Scientist: The target is a TRAM domain-containing protein from Methanosarcinaceae: MSEVNESDRFECVVINVIDSLMWKGVVVEETRSGGRVYFGKVKPDNFNYGPGDILYLGVKKLPYGTEEMSAEVSLYDSEDRKLDWTFI

The starting nanobody is: QVQLQESGGGLVEAGGSLRLSCLGSGLTFRYDSVGWFRQAPGKEREFVASIQPFDGSTNYADSVKGRFTISRDNAKNTVYLQMSSLKPEDTAVYYCAGKESVDSAVWGQGTQVTVSS

The predicted pose of the binder on its target:
């Protein structure tokens, strides 16, 4: 079974975009698993995505040992620019 | 600057309960995920629970499901870990972690939980 690399990207679909004072909140659903990921501090500059649009997830395992719940997940646009990250 | 401070740890008998608190300053937990982690002597730090921004979706390690509950009070900018049915295996230093920036996390100093048999 292949090792997950930080350069790997996983397709996700935008489910919702939530505006706040300085940030956009973005909820996505990873296409293969159906898992949802929430990002709270996406910069609004040049962010033109809405529900149904495709973005990409990157995963970095944390040194704490559990694979399911101890990873940093990052959100990327189609140009591989990092938009935000979160714990899952 | 972003800071997290844990409190609420202590000595408790097996089967007992404790509530841990994580107070945030310089960040707003409504917009940030927060995780609880723990580290027992001689072991690697392990994930315990997390709460997502906005709607507050939660995740738990299998070892604590049904016994621990993470929650958030946005007005107090505080995240809680309610621990019930504690076991000696839950003995550890408990840490909360949050986002400092797009590229970095911030950790609290930790609070000791000791469960006696």
């Amino acid at each position: 079974m292949s090792e997950v690399n930080e350069s790997d990207r996983f397709e996700c679909v935008v489910i919702n975009v939530i505006d706040s004072l300085m940030w956009k909140g973005v909820v996505v659903e990873e296409t293969r698993s159906g898992g949802r990921v929430y990002f709270g501090k996406v910069k609004p500059d040049n962010f033109n995505y809405g529900p149904g649009d495709i973005l990409y997830l990157g995963v970095k395992k944390l040194p704490y040992g559990t694979e399911e719940m101890s990873a940093e997940v990052s959100l990327y646009d189609s140009e591989d620019r990092k938009l935000d990250w979160t714990f899952i | 600057q972003v800071q997290l401070q844990e409190s609420g740890g202590g000595l408790v008998e097996a089967g007992g309960s404790l509530r841990l608190s994580c107070l945030g300053s310089g960040l707003t937990f409504r917009y940030d995920s927060v995780g609880w982690f723990r580290q027992a002597p001689g072991k690697e730090r392990e994930f315990v629970a997390s709460i997502q921004p906005f709607d507050g979706s939660t995740n738990y390690a299998d070892s604590v499901k049904g016994r621990f509950t993470i929650s958030r009070d946005n007005a107090k900018n505080t995240v809680y870990l309610q621990m019930s049915s504690l076991k000696p295996e839950d003995t550890a230093v408990y840490y909360c972690a949050g986002k400092e920036s797009v590229d970095s996390a911030v950790w609290g100093q930790g609070t000791q939980v000791t469960v006696s048999s």

How does it sit?

Colleague: It lies across the target's strands. Numbering each chain sequentially, CDR1 meets target Lys41 and Thr86, CDR2 covers target Tyr38 and Gly40, and CDR3 runs along target Lys82 to Phe87. The framework rests against target Leu62, Tyr64 and Met69. All structures and outcomes here are computed predictions, not measurements.

Scientist: The first trial combines binder mutations D32A, S33I, S101Q and D103H. The aspartates form salt bridges with target Lys41 and Lys82, while the serines hydrogen-bond along target Trp85 to Phe87. Worth it?

Colleague: Probably not; binding is predicted to fall. No reliable pose emerges. Losing polar partners may be responsible, but no single mutation can be blamed.

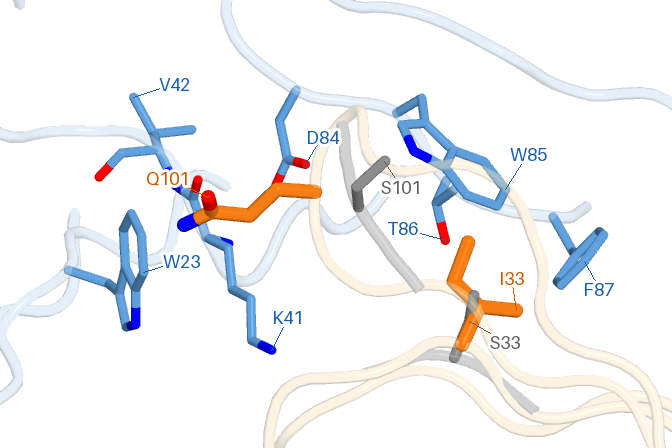
S33I and S101Q overlaid on the earlier pose near target Trp85, Thr86 and Phe87, with old side chains gray, new ones orange and target residues blue. Each close-up shows one of several predicted models, with close polar atoms joined by dashes; only those that persist from model to model count as bonds in the text.

Scientist: Binder Val102 touches target Lys82 and makes backbone hydrogen bonds to it and Trp85. Does V102F gain affinity?

Colleague: No, predicted affinity drops. The placement is uncertain, but a rigid ring may be too bulky here.

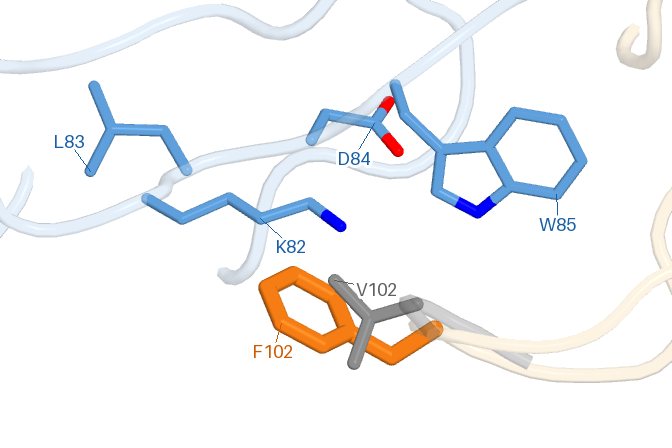
V102F beside target Lys82 to Trp85.

Scientist: Binder Asn59 in CDR2 has no consistent target contact. Before I order N59G, does it hurt?

Colleague: No, it is predicted to help, and this becomes the baseline, our best design so far. Gly59 also lacks a steady partner, but binder Ser50 now meets target Phe87, and binder Gln52 meets target Val37. Removing the side chain may let CDR2 settle closer.

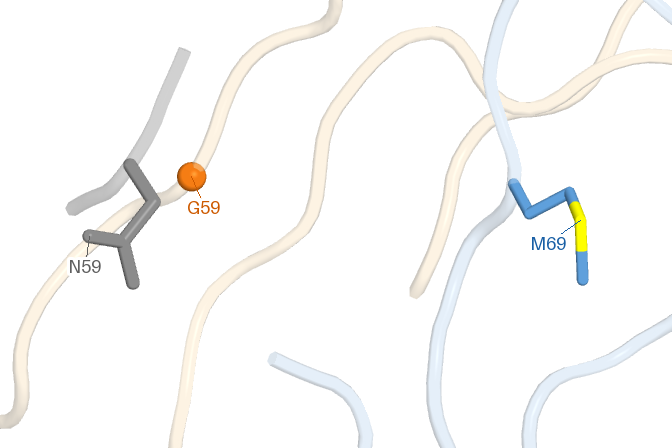
N59G near target Met69.

Scientist: Binder Ala97 rests against target Phe87. Is A97D an upgrade?

Colleague: No, it's a large predicted downgrade, with no dependable pose. Burying a carboxylate against an aromatic ring is probably costly.

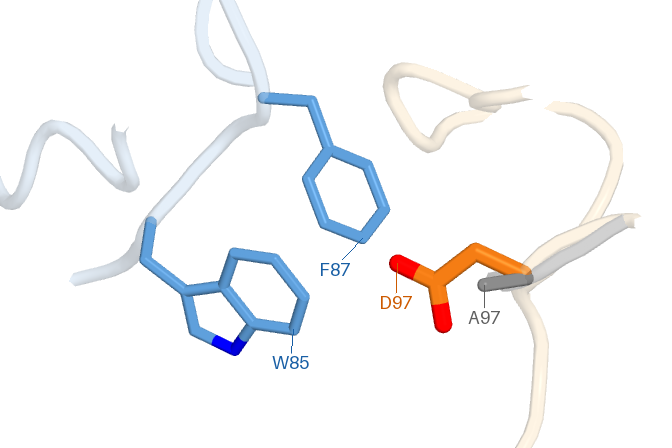
A97D overlaid on the earlier pose near target Trp85 and Phe87.

Scientist: Estimate the effect of D32T, F54I, S101R and S104P. Binder Asp32 pairs with target Lys41, and binder Phe54 touches target Ile18, Gly25 and Gly40. Binder Ser101 bonds to target Trp85, which binder Ser104 grazes.

Colleague: They are expected to impair binding severely. The pose is unresolved, so a lost salt bridge, reduced aromatic packing and a distorted CDR3 all remain possible causes.

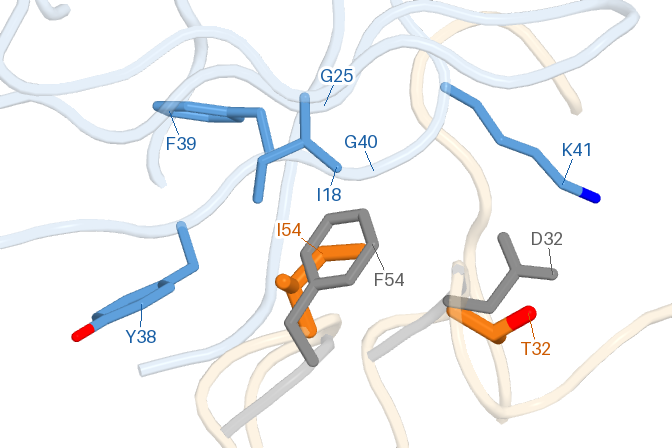
F54I and D32T overlaid on the earlier pose near target Ile18, Gly40 and Lys41.

Scientist: What about D103K, where the binder's aspartate pairs with target Lys82? Worth making?

Colleague: Probably not; predicted binding falls sharply. There is no clear pose, but the mutation plausibly turns attraction into repulsion.

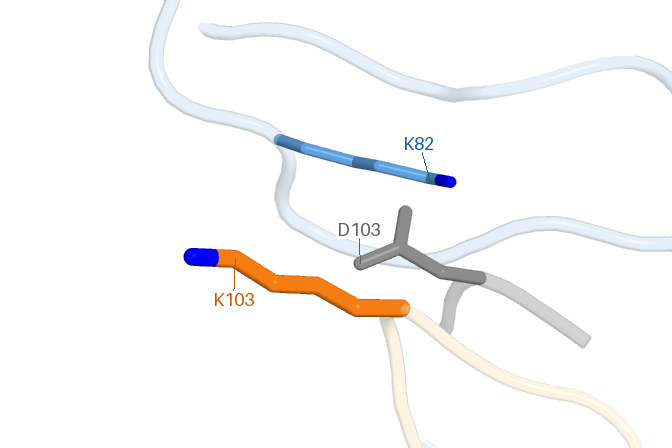
D103K beside target Lys82.

Scientist: Binder Leu27 in CDR1 only brushes target Lys41. Does L27F raise affinity?

Colleague: No, computed affinity is much lower, and the binder has no settled placement. That faint contact doesn't explain so large a loss.

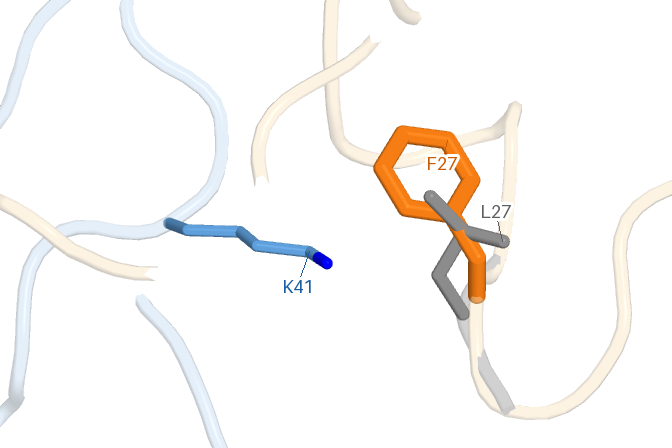
L27F near target Lys41.

Scientist: Binder Ala105 in CDR3 lies against target Trp85. Would ordering A105K cost me binding?

Colleague: No, it is predicted to help, and it joins the baseline. Lys105 keeps that contact, adds target Phe87 and forms a salt bridge with target Glu72. Lysine seems to suit both surfaces, laying its hydrocarbon stem along the rings while its charged tip reaches the acid.

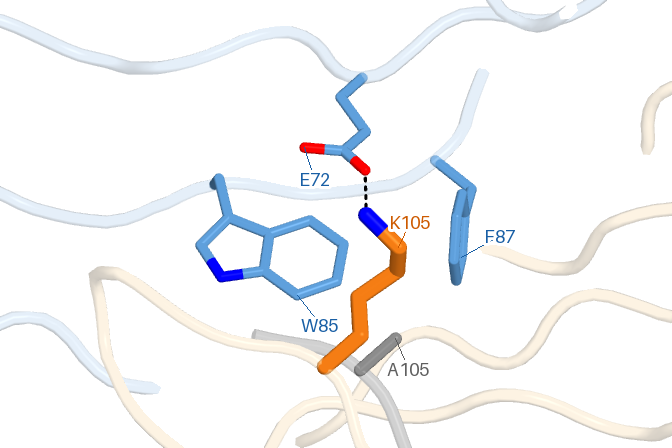
A105K with target Glu72, Trp85 and Phe87.

Scientist: Binder Asp55 now just grazes target Tyr38. Is D55Q a step up from the baseline?

Colleague: No, it's a predicted sideways move and isn't kept. Gln55 lies against target Tyr38, but binder Gln52 loses its packing there, so the changes may cancel.

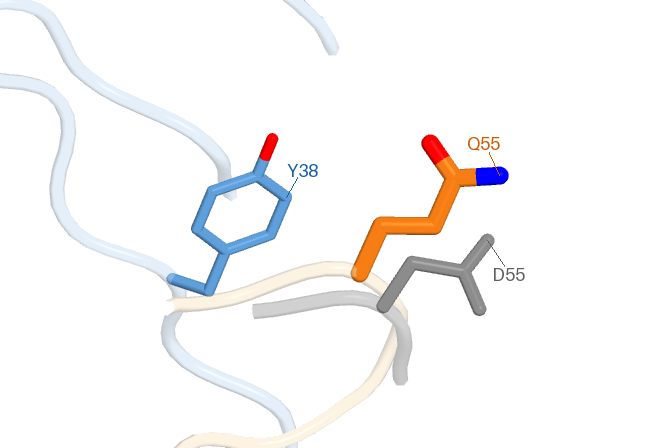
D55Q beside target Tyr38.

Scientist: Binder Gly98 lightly touches target Trp85. What is your estimate for G98N?

Colleague: It is expected to impair binding. Asn98 only skims target Phe87, and the pose shifts. Binder Tyr31 and Asp32 find other partners but lose target Lys41, including the salt bridge, which may be a poor trade.

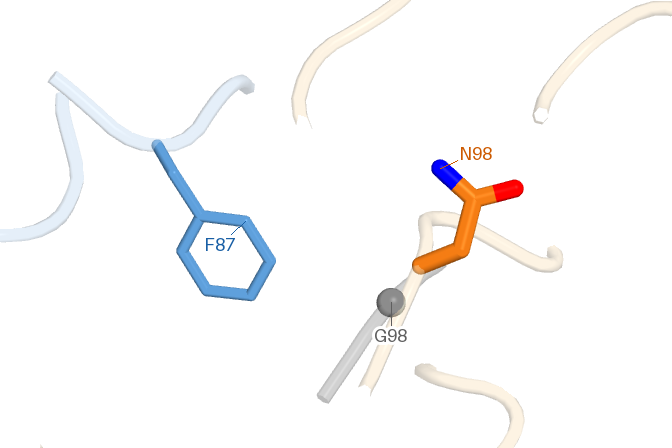
G98N near target Phe87.

Scientist: Is D32N worthwhile, given binder Asp32's salt bridge to target Lys41?

Colleague: Probably not; binding is predicted to weaken. Asn32 meets target Gly40 instead, while binder Tyr31 moves from target Lys41 to Trp23. Binder Ser33 and Ser50 also lose packing. In this setting, the new contacts apparently don't repay those losses.

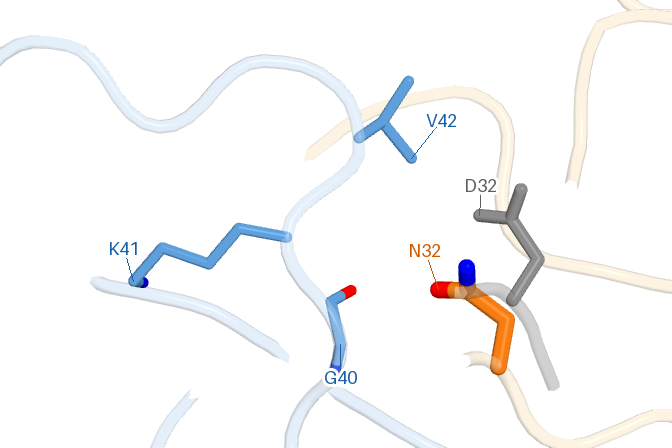
D32N near target Gly40, Lys41 and Val42.

Scientist: Binder Pro53 sits against target Tyr38, Phe39 and Gly40. Is P53D an affinity gain?

Colleague: No, modelled affinity drops steeply, without a trustworthy pose. Proline probably shapes CDR2 and supplies a nonpolar surface that aspartate cannot.

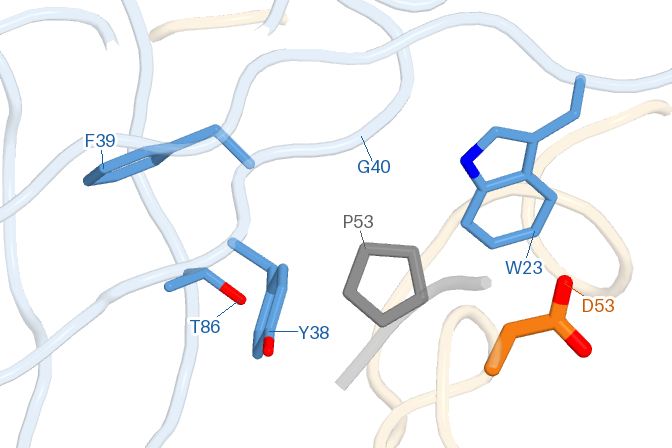
P53D overlaid on the earlier pose near target Tyr38, Phe39 and Gly40.

Scientist: This trial combines T28I, D32N, D55S and V102K. Binder Thr28 brushes target Lys41, the partner of binder Asp32. Binder Asp55 skims target Tyr38, and binder Val102 holds target Lys82. Before I order it, does binding suffer?

Colleague: No, it is predicted to improve, and all four enter the baseline. The pose shifts, with binder Lys102 against target Leu83 and Asp84. Binder Ile28 and Ser55 have no steady partners, and Asn32 makes only glancing contacts. Binder Leu27 gains target Val42, while binder Tyr31 leaves target Lys41 for Trp23 and Tyr38. A positive charge near target Asp84 may help, but no mutation can take sole credit. Since D32N alone is unfavorable, its companions may offset or remove its cost.

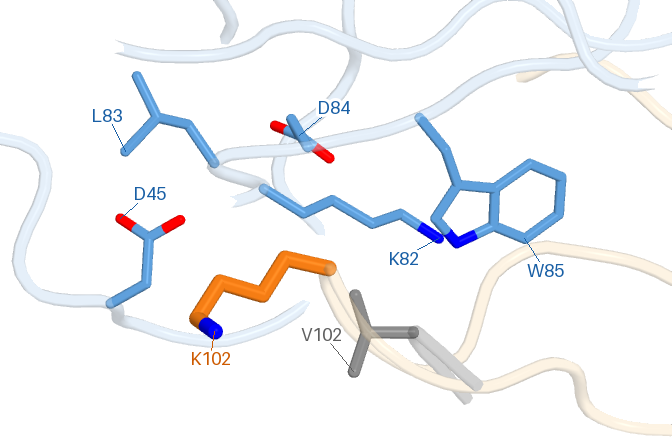
V102K near target Lys82, Leu83 and Asp84.

Scientist: Are G59N, S101D, K102V and S104T together an upgrade? Binder Gly59 grazes target Ile88, and binder Lys102 touches target Leu83 and Asp84. Binder Ser101 bonds to target Trp85, with binder Ser104 brushing it.

Colleague: No, they're a major predicted downgrade. Asp101 and Val102 keep their predecessors' contacts, Thr104 adds a backbone bond to target Trp85, and Asn59 makes only faint contacts. However, binder Leu27 loses target Val42, and binder Ser50 loses target Phe87. Undoing Gly59 may matter, as may a more negative CDR3 near target Asp84; the trial cannot separate them.

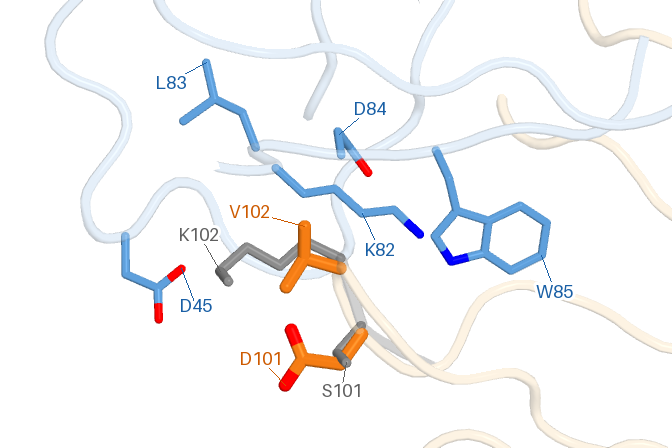
K102V and S101D near target Leu83, Asp84 and Trp85.

Scientist: Binder Ser50 touches target Phe87 and hydrogen-bonds to the backbone of target Ile88. Does S50A improve, impair or maintain binding?

Colleague: It is expected to impair binding greatly. No convincing pose results, but alanine lacks only the hydroxyl, suggesting that hydrogen bond matters.

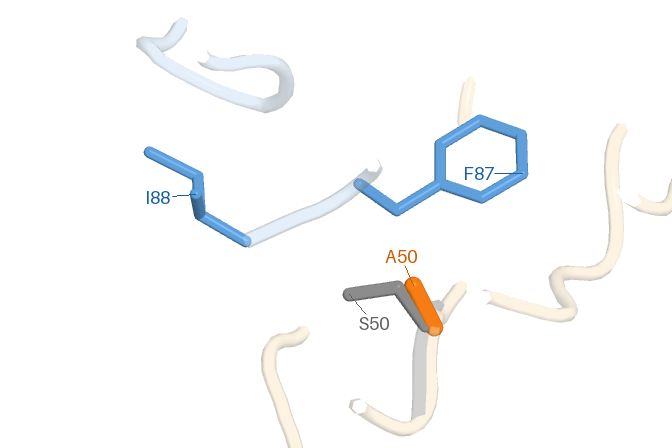
S50A overlaid on the earlier pose beside target Phe87 and Ile88.

Scientist: Binder Ser101 bonds through its backbone to target Trp85. Is S101Y worth trying?

Colleague: Probably not; a large fall in binding is predicted. The pose is uncertain, though a bulky ring could crowd the loop and disrupt that bond.

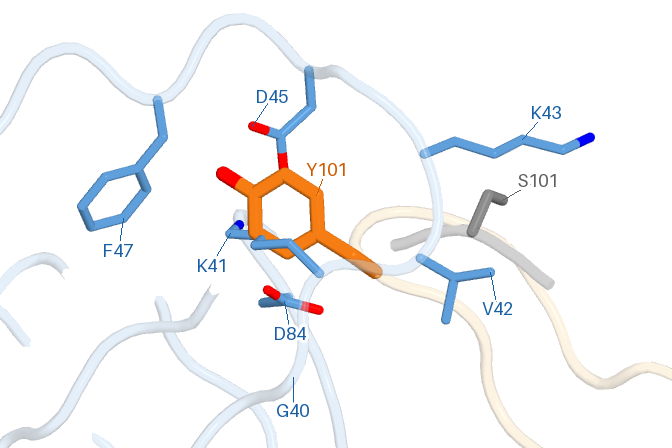
S101Y overlaid on the earlier pose near target Val42, Lys43 and Asp84.

Scientist: Which design is best overall?

Colleague: The one carrying T28I, D32N, D55S, N59G, V102K and A105K: QVQLQESGGGLVEAGGSLRLSCLGSGLIFRYNSVGWFRQAPGKEREFVASIQPFSGSTGYADSVKGRFTISRDNAKNTVYLQMSSLKPEDTAVYYCAGKESKDSKVWGQGTQVTVSS

Its predicted binding is far better than the starting design's, with moderate confidence in the interface.

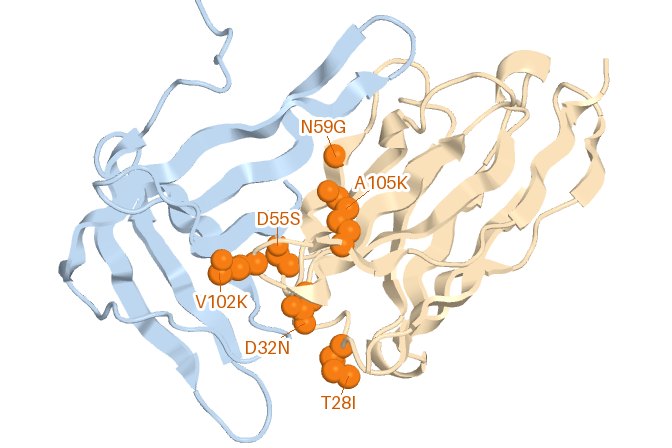
The final complex, with the target pale blue, the binder pale orange and side chains that differ from the start as orange spheres.

Scientist: So what does this target want from a binder?

Colleague: The predictions favor a close fit along target Asp84 to Ile88. On the binder, that means small hydrogen-bonding residues at Ser33, Ser50 and Ser101, with Lys99 and Lys105 covering target Trp85 and pairing with target Asp84 and Glu72, respectively. The rings of binder Tyr31, Pro53 and Phe54 cover target Trp23 and Tyr38, while framework Phe37 and Phe47 meet target Leu62. Glycine is favored at binder position 59, whereas Ile28, Asn32, Ser55 and Lys102 are supported only as a group.

On the binder, the predictions argue against aromatic bulk at 27, 101 and 102, aspartate at 53 and 97, asparagine at 98, and removing the hydroxyl at 50. Positive charge seems to need the right partner: it is favored at 105, facing target Glu72, and disfavored at 103, facing target Lys82.